Nanobody substitutions against a Knr4/Smi1-like protein

A phenylalanine on a helix, with acidic residues close by, marked the centre of the site on our target, a Knr4/Smi1-like domain-containing protein from Bacteroidota. The structures and the effects on binding were all computed, and none was tested experimentally.

Target: MTEFTLKWRFTEEEYDCLPEQHLNEFKPLDKVGAEFLADFLSDCKVHSKLPFKNGMFRNLDKAKILENNDKEITKWLYQRTIPFEKEVFLSWDGNNGMITKWKFVVKYWNSIFYGGADDLTVFDQSLEWILFFFHEDEIHFGTNKNYEPIAEFDEEWFVI

Starting nanobody: AVQLQASGGGFVQPGGSLRLSCAASGFTYPLSIDGWFRQAPGKEREFVSAIGRIPGKTYYADSVKGRFTISRDNSKNTVYLQMNSLRAEDTATYYCARNLRLYFDGLGTPSGYDVWGQGTQVTVSS

Computed backbone of the complex, before any changes:
Amino acid sequence: MTEFTLKWRFTEEEYDCLPEQHLNEFKPLDKVGAEFLADFLSDCKVHSKLPFKNGMFRNLDKAKILENNDKEITKWLYQRTIPFEKEVFLSWDGNNGMITKWKFVVKYWNSIFYGGADDLTVFDQSLEWILFFFHEDEIHFGTNKNYEPIAEFDEEWFVI
Amino acid sequence: AVQLQASGGGFVQPGGSLRLSCAASGFTYPLSIDGWFRQAPGKEREFVSAIGRIPGKTYYADSVKGRFTISRDNSKNTVYLQMNSLRAEDTATYYCARNLRLYFDGLGTPSGYDVWGQGTQVTVSS
Repeated sequence: MTEFTLKWRFTEEEYDCLPEQHLNEFKPLDKVGAEFLADFLSDCKVHSKLPFKNGMFRNLDKAKILENNDKEITKWLYQRTIPFEKEVFLSWDGNNGMITKWKFVVKYWNSIFYGGADDLTVFDQSLEWILFFFHEDEIHFGTNKNYEPIAEFDEEWFVI
Repeated sequence: AVQLQASGGGFVQPGGSLRLSCAASGFTYPLSIDGWFRQAPGKEREFVSAIGRIPGKTYYADSVKGRFTISRDNSKNTVYLQMNSLRAEDTATYYCARNLRLYFDGLGTPSGYDVWGQGTQVTVSS
């Protein structure tokens, strides 16, 4: 955490300052770990076409980040039906990677992804789905499971 | 639960070769790293080599580069360490280990590995 290059996104006042108990759940990878994640995505050719290699996923969904739609994006992420306690990998590039829980991606996505600057790939050990934040303010979700978004948004998860 | 079983140790003359095996049973994570460590009497465990499952990138301690080769057979869920040009200082108990969480405080740090096999003795002596 101390040596994480993107730490300023979570700790500086002009950005979103996360509560310490939530920040403690953000586990930055060192250079070797970040390279390992980026090499995995490259070896699997995940982004050989954007958002994903042709035919990689049977089910695709997309959301567009606009001015003043942050709550809609949070709801869209919530509706991906990924378990909130699921440990997920975040890969920005070969120098920047992180492990955290899915619920913190849902809660803090706009601190995790900085539009215009980032591409960010989010996934877990199941390899059943990938979430891709594209620098042109699109979020892409691919999955090989039959997928039906949760219809209701439960605000109680905000107190996690 | 993952269990690891190291084997293939033995007695060999300097300049000789041995091949260690680490057979894994149980669930396998695609994003894991398998490592070899060794420990001589009275010393701390030291890193020898590691290999990722996907990607299959390999890592070596400087003391073994060019002499040892790590490899993997996915069909047998087994990692191998081919040890060539063995020296007396390679004498140790060799342990295989698996890092399941990818939390690195250095690839060569034993505390970064979640699962450990029993050791196999390698003795290099004339």

Numbering ran sequentially along each chain, without an antibody scheme. That phenylalanine was target Phe36, and all three binder loops met it: CDR1 through Leu31 and Ile33, CDR2 through Pro55, and CDR3 through Leu102. Binder Lys57 formed salt bridges with target Glu35 and Asp39. Each candidate was made from, and compared with, the current lead, initially this starting nanobody.

1. Consider Leu31Tyr, which was predicted to worsen binding greatly. The CDR1 leucine had rested against target Phe36, Phe40, Phe123 and Gln125, with a backbone hydrogen bond to the last. The candidate could not be placed reliably, perhaps because a phenol ring did not fit that space.

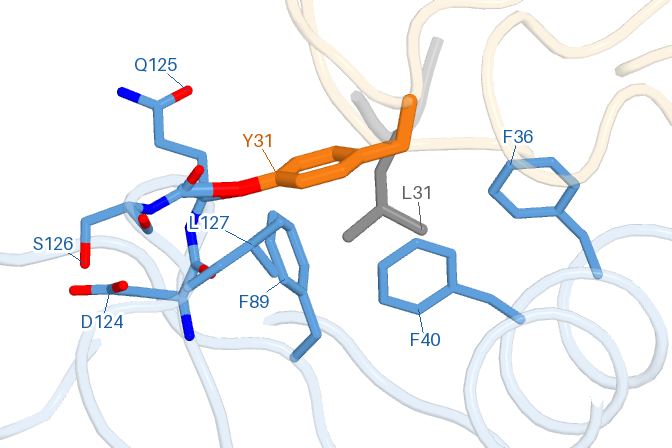
Leu31Tyr, with the old side chain gray, the new one orange, and target residues including Phe36, Phe40 and Gln125 blue. Each close-up shows one of several predicted models, with close polar atoms joined by dashes; a bond that most other predictions lack is treated as absent in the text.

2. Given Tyr29His in CDR1, the model expected improved binding. Tyrosine had simply leaned on target Gln125, whereas histidine also hydrogen-bonded to its backbone and reached target Leu127. That apparently outweighed binder Leu31 losing its contacts with target Phe123 and Gln125. This candidate became the current lead.

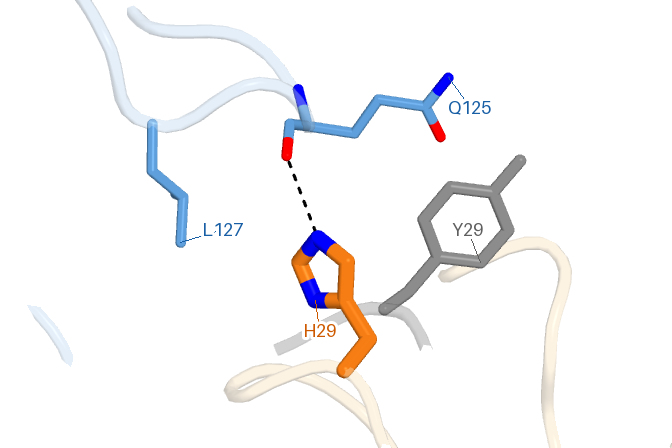
Tyr29His beside target Gln125 and Leu127.

3. As far as predicted binding went, Pro55Phe was severely detrimental. The CDR2 proline had fitted against Phe36, Asp39 and Phe40 on the target helix. With phenylalanine, no convincing complex emerged, suggesting that this close approach left little room for a large ring.

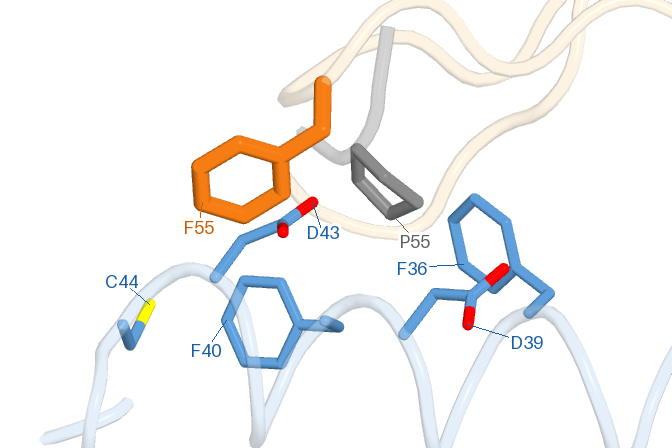
Pro55Phe with target Phe36, Asp39, Phe40 and Asp43.

4. The modelled interface after Leu107Val was plausibly less stable. This CDR3 leucine had only grazed target Val32, and the shorter valine kept no consistent contact. Lost reach may have mattered, although so light a contact was a thin explanation.

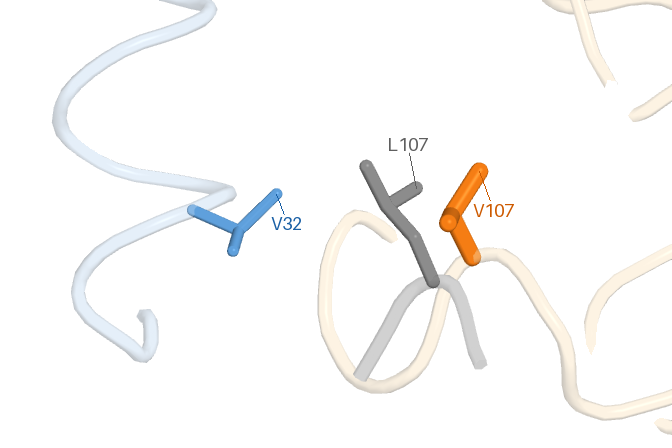
Leu107Val near target Val32.

5. Consider Phe104Val, which sharply worsened computed binding. In the current lead, this CDR3 ring lay among target Leu29, Gly33, Phe36 and Leu37. The candidate had no dependable binding geometry, probably because valine could not span that broad nonpolar patch.

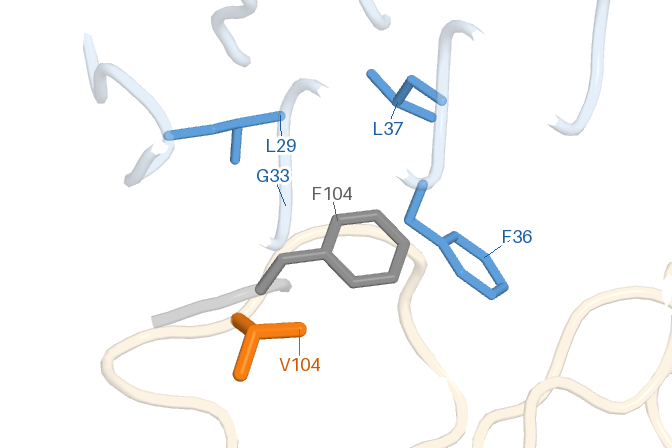
Phe104Val laid onto the earlier design's pose, with target Leu29, Gly33, Phe36 and Leu37.

6. Given Tyr103Asp, the model expected diminished binding. The CDR3 tyrosine had hydrogen-bonded to target Glu87 and lain against both it and Ile99; aspartate merely brushed Ile99. Binder Leu31 gained target Leu127, but binder Lys57 lost its salt bridge to target Asp39. A short acid seemed poorly suited to a surface that was partly nonpolar and partly acidic.

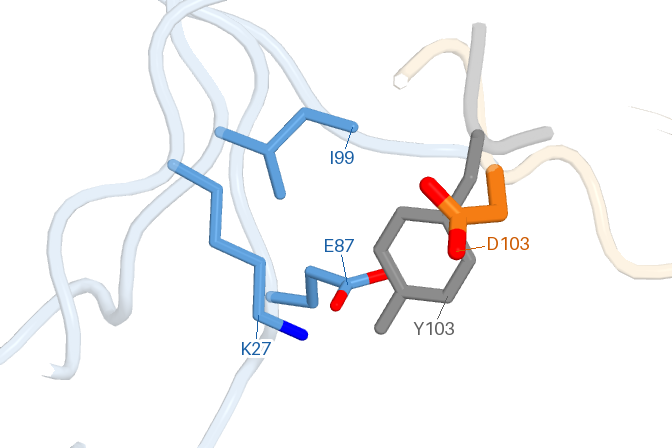
Tyr103Asp with target Lys27, Glu87 and Ile99.

7. For predicted binding, Ile54Tyr was strongly detrimental. The CDR2 isoleucine had made a hydrophobic contact with target Phe40. Tyrosine may have been too bulky there, but the model gave no trustworthy arrangement in which to check.

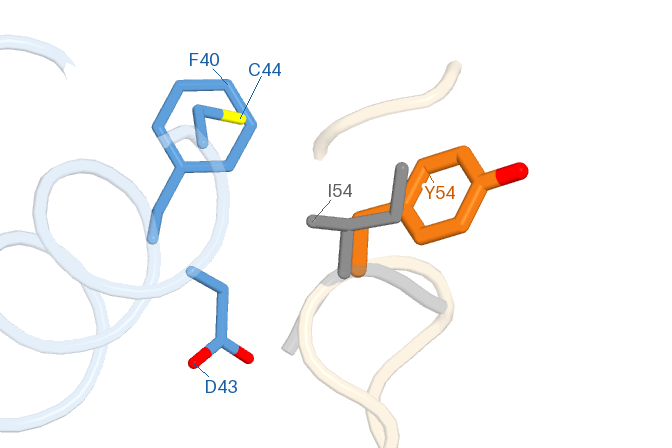
Ile54Tyr laid onto the earlier design's pose, with target Phe40, Asp43 and Cys44.

8. The computed interface after Gly52Leu was plausibly far less stable. This CDR2 glycine had been just within reach of target Phe36. With leucine, the nanobody's placement became uncertain, so the added side chain may have crowded the helix or distorted its own loop.

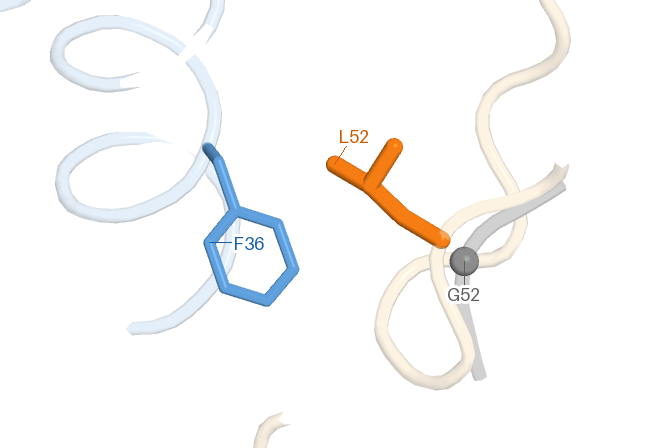
Gly52Leu beside target Phe36.

9. Consider Asp105Asn, which improved predicted binding. The CDR3 aspartate had hardly met target Asp30. Asparagine hydrogen-bonded to the backbone of target Pro28 and Asp30 and settled against Leu29 and Asp30, although binder Phe104 lost target Gly33. The amide probably helped by supplying a donor and removing repulsion between two acids. The substitution joined His29 in the current lead.

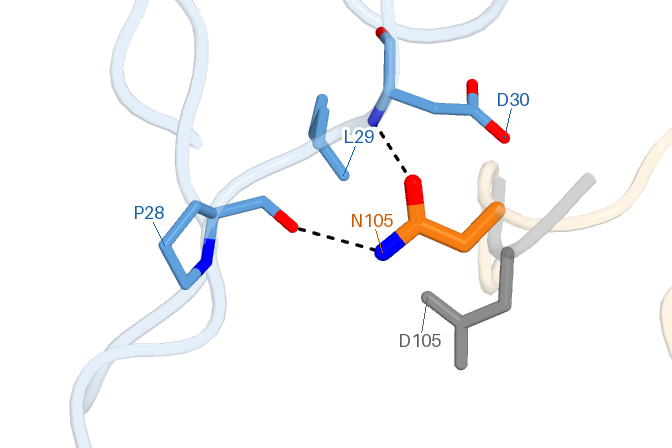
Asp105Asn with target Pro28, Leu29 and Asp30.

10. Given Pro55Val, the model expected essentially unaltered binding. Valine kept proline's contacts with target Phe36, Asp39 and Phe40, but not Asp43. Binder Gly56 gained a backbone hydrogen bond to that Asp43, while binder Lys57 lost its bridge to Asp39. A compact side chain seemed sufficient, and the current lead kept proline.

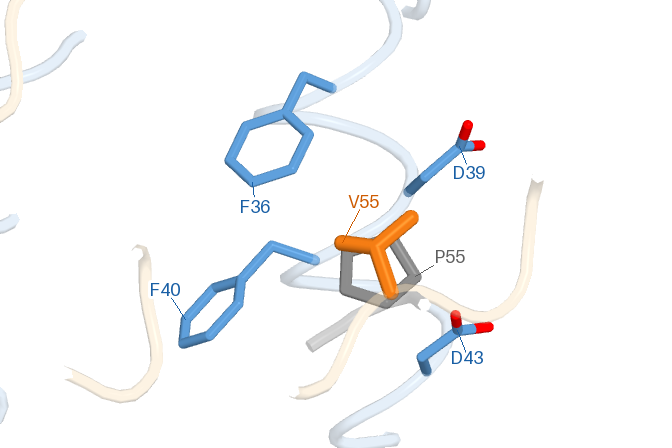
Pro55Val with target Phe36, Asp39, Phe40 and Asp43.

11. As far as modelled binding went, Asn105Arg was highly detrimental. Arginine only skimmed target Pro28 and Asp30, giving up asparagine's hydrogen bonds. Binder Gly106 also lost its backbone bond to target Asp30, and binder Leu31 left target Phe89. A short amide's fit to this loop apparently mattered more than an opposite charge.

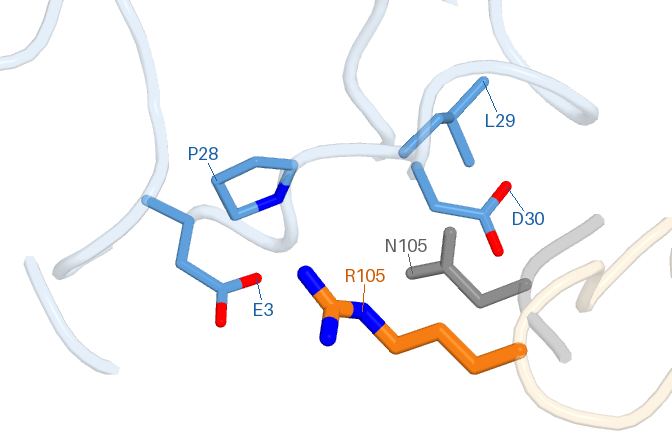
Asn105Arg with target Glu3, Pro28, Leu29 and Asp30.

12. The predicted interface after Phe104Asp was plausibly less stable. The ring had covered target Leu29, Phe36, Leu37 and Phe89, whereas aspartate scarcely reached Leu29 and Ile99. The nanobody shifted, gaining CDR1 contacts while its Ile54 lost target Phe40 and its Pro55 lost target Phe36 and Asp39. The cost of burying a charge may have driven the move.

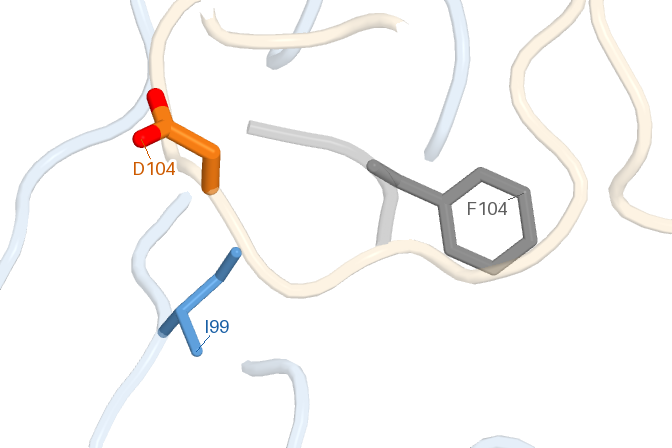
Phe104Asp near target Ile99, with the old binder laid onto the new pose.

13. Consider Leu31Ile, which made computed binding much worse. Isoleucine kept target Phe40 and Phe89 and added Phe123, Gln125 and Leu127, including a backbone hydrogen bond to Gln125. CDR3 gained contacts too. However, binder His29 lost its bond to target Gln125 and its contact with Leu127, and binder Phe104 lost target Leu29. Branching nearer the backbone may have disturbed the fit, but the contacts did not explain so large a drop.

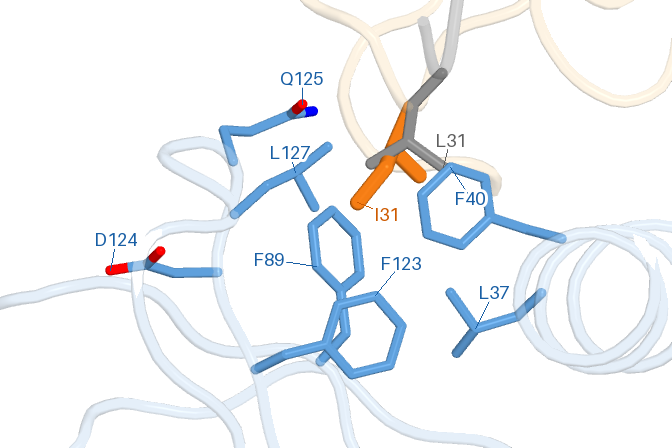
Leu31Ile with target Phe40, Phe89, Phe123, Gln125 and Leu127.

14. Given Ile54Phe, the model expected greatly diminished binding. Isoleucine had sat against target Phe40 and Asp43, while phenylalanine made only glancing contact with Phe40. Binder Pro30 gained target Phe40, but binder Pro55 lost target Phe36. As with tyrosine, a ring seemed to fit poorly here.

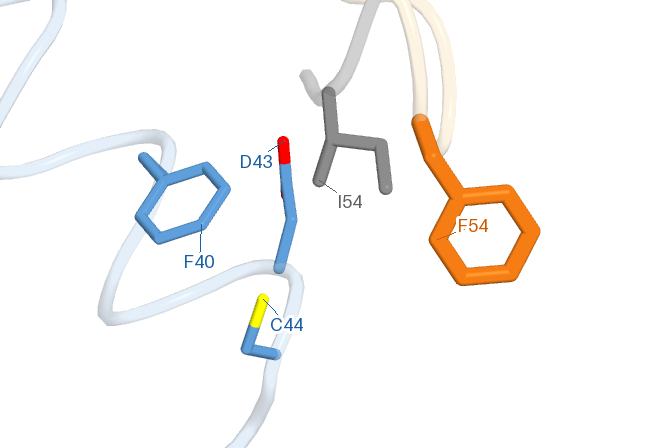
Ile54Phe with target Phe40, Asp43 and Cys44.

15. For predicted binding, Ile54Lys was severely detrimental. Lysine formed a salt bridge with target Asp43 and touched Cys44, but abandoned Phe40, and binder Pro55 again lost target Phe36. The ion pair apparently could not replace a compact hydrophobic fit against the helix.

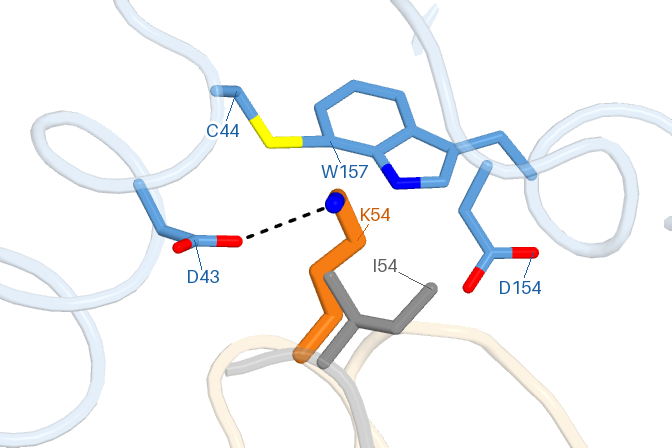
Ile54Lys with target Asp43, Cys44, Asp154 and Trp157, the old binder laid onto the new pose.

16. The modelled interface after Gly108Leu was plausibly more stable. This CDR3 glycine had made no lasting contact, whereas leucine reached target Val32, with no other contacts changing. It probably buried a little more nonpolar surface at the rim, and it was carried into the current lead.

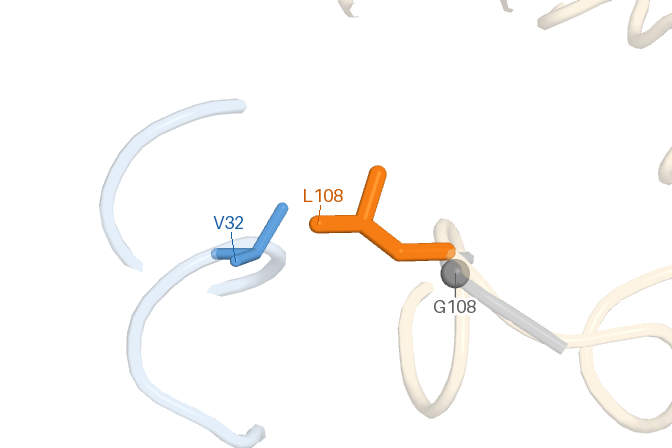
Gly108Leu beside target Val32.

17. Consider Phe104Val again, now alongside Asn105 and Leu108, where it was predicted to worsen binding greatly. Valine retained target Leu29 and Phe36 but lost Leu37 and Phe89, supporting the inference that it covered too little of the patch. Why it cost more than aspartate had was unclear from the contacts.

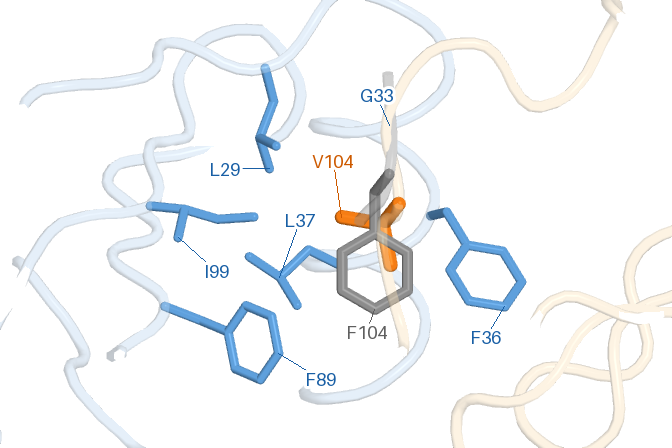
Phe104Val with target Leu29, Phe36, Leu37 and Phe89.

The best design overall was Tyr29His+Asp105Asn+Gly108Leu, which had a confidently modelled interface and was predicted to bind far better than the start.

Final nanobody: AVQLQASGGGFVQPGGSLRLSCAASGFTHPLSIDGWFRQAPGKEREFVSAIGRIPGKTYYADSVKGRFTISRDNSKNTVYLQMNSLRAEDTATYYCARNLRLYFNGLLTPSGYDVWGQGTQVTVSS

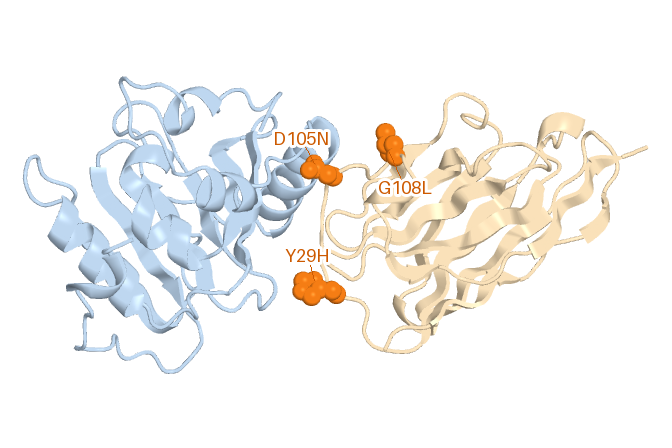
The whole final complex, with the target pale blue, the binder pale orange, and side chains differing from the start as orange spheres.

The predictions favored a closely fitted hydrophobic centre around target Phe36, Phe40 and Phe89. On the binder, that meant leucine at 31, isoleucine at 54, compact proline or valine at 55, the phenylalanine ring at 104, and glycine left at 52. Around this centre they favored hydrogen bonds to the target backbone, from binder His29 to Gln125 and from binder Asn105 to Pro28 and Asp30. Binder Tyr103 against target Ile99, binder leucines at 107 and 108 over target Val32, and binder Lys57 paired with target Glu35 and Asp39 completed the preferred interface, although Lys57 itself was never varied.

The predictions disfavored aromatic rings at binder positions 31, 54 and 55, acids at 103 to 105, and shortening to valine at 104 or 107. They also went against long basic side chains at 54 and 105, despite the target acids nearby, and against even leucine's isomer at 31. An extra contact or salt bridge seemed to count for little when it displaced the existing fit.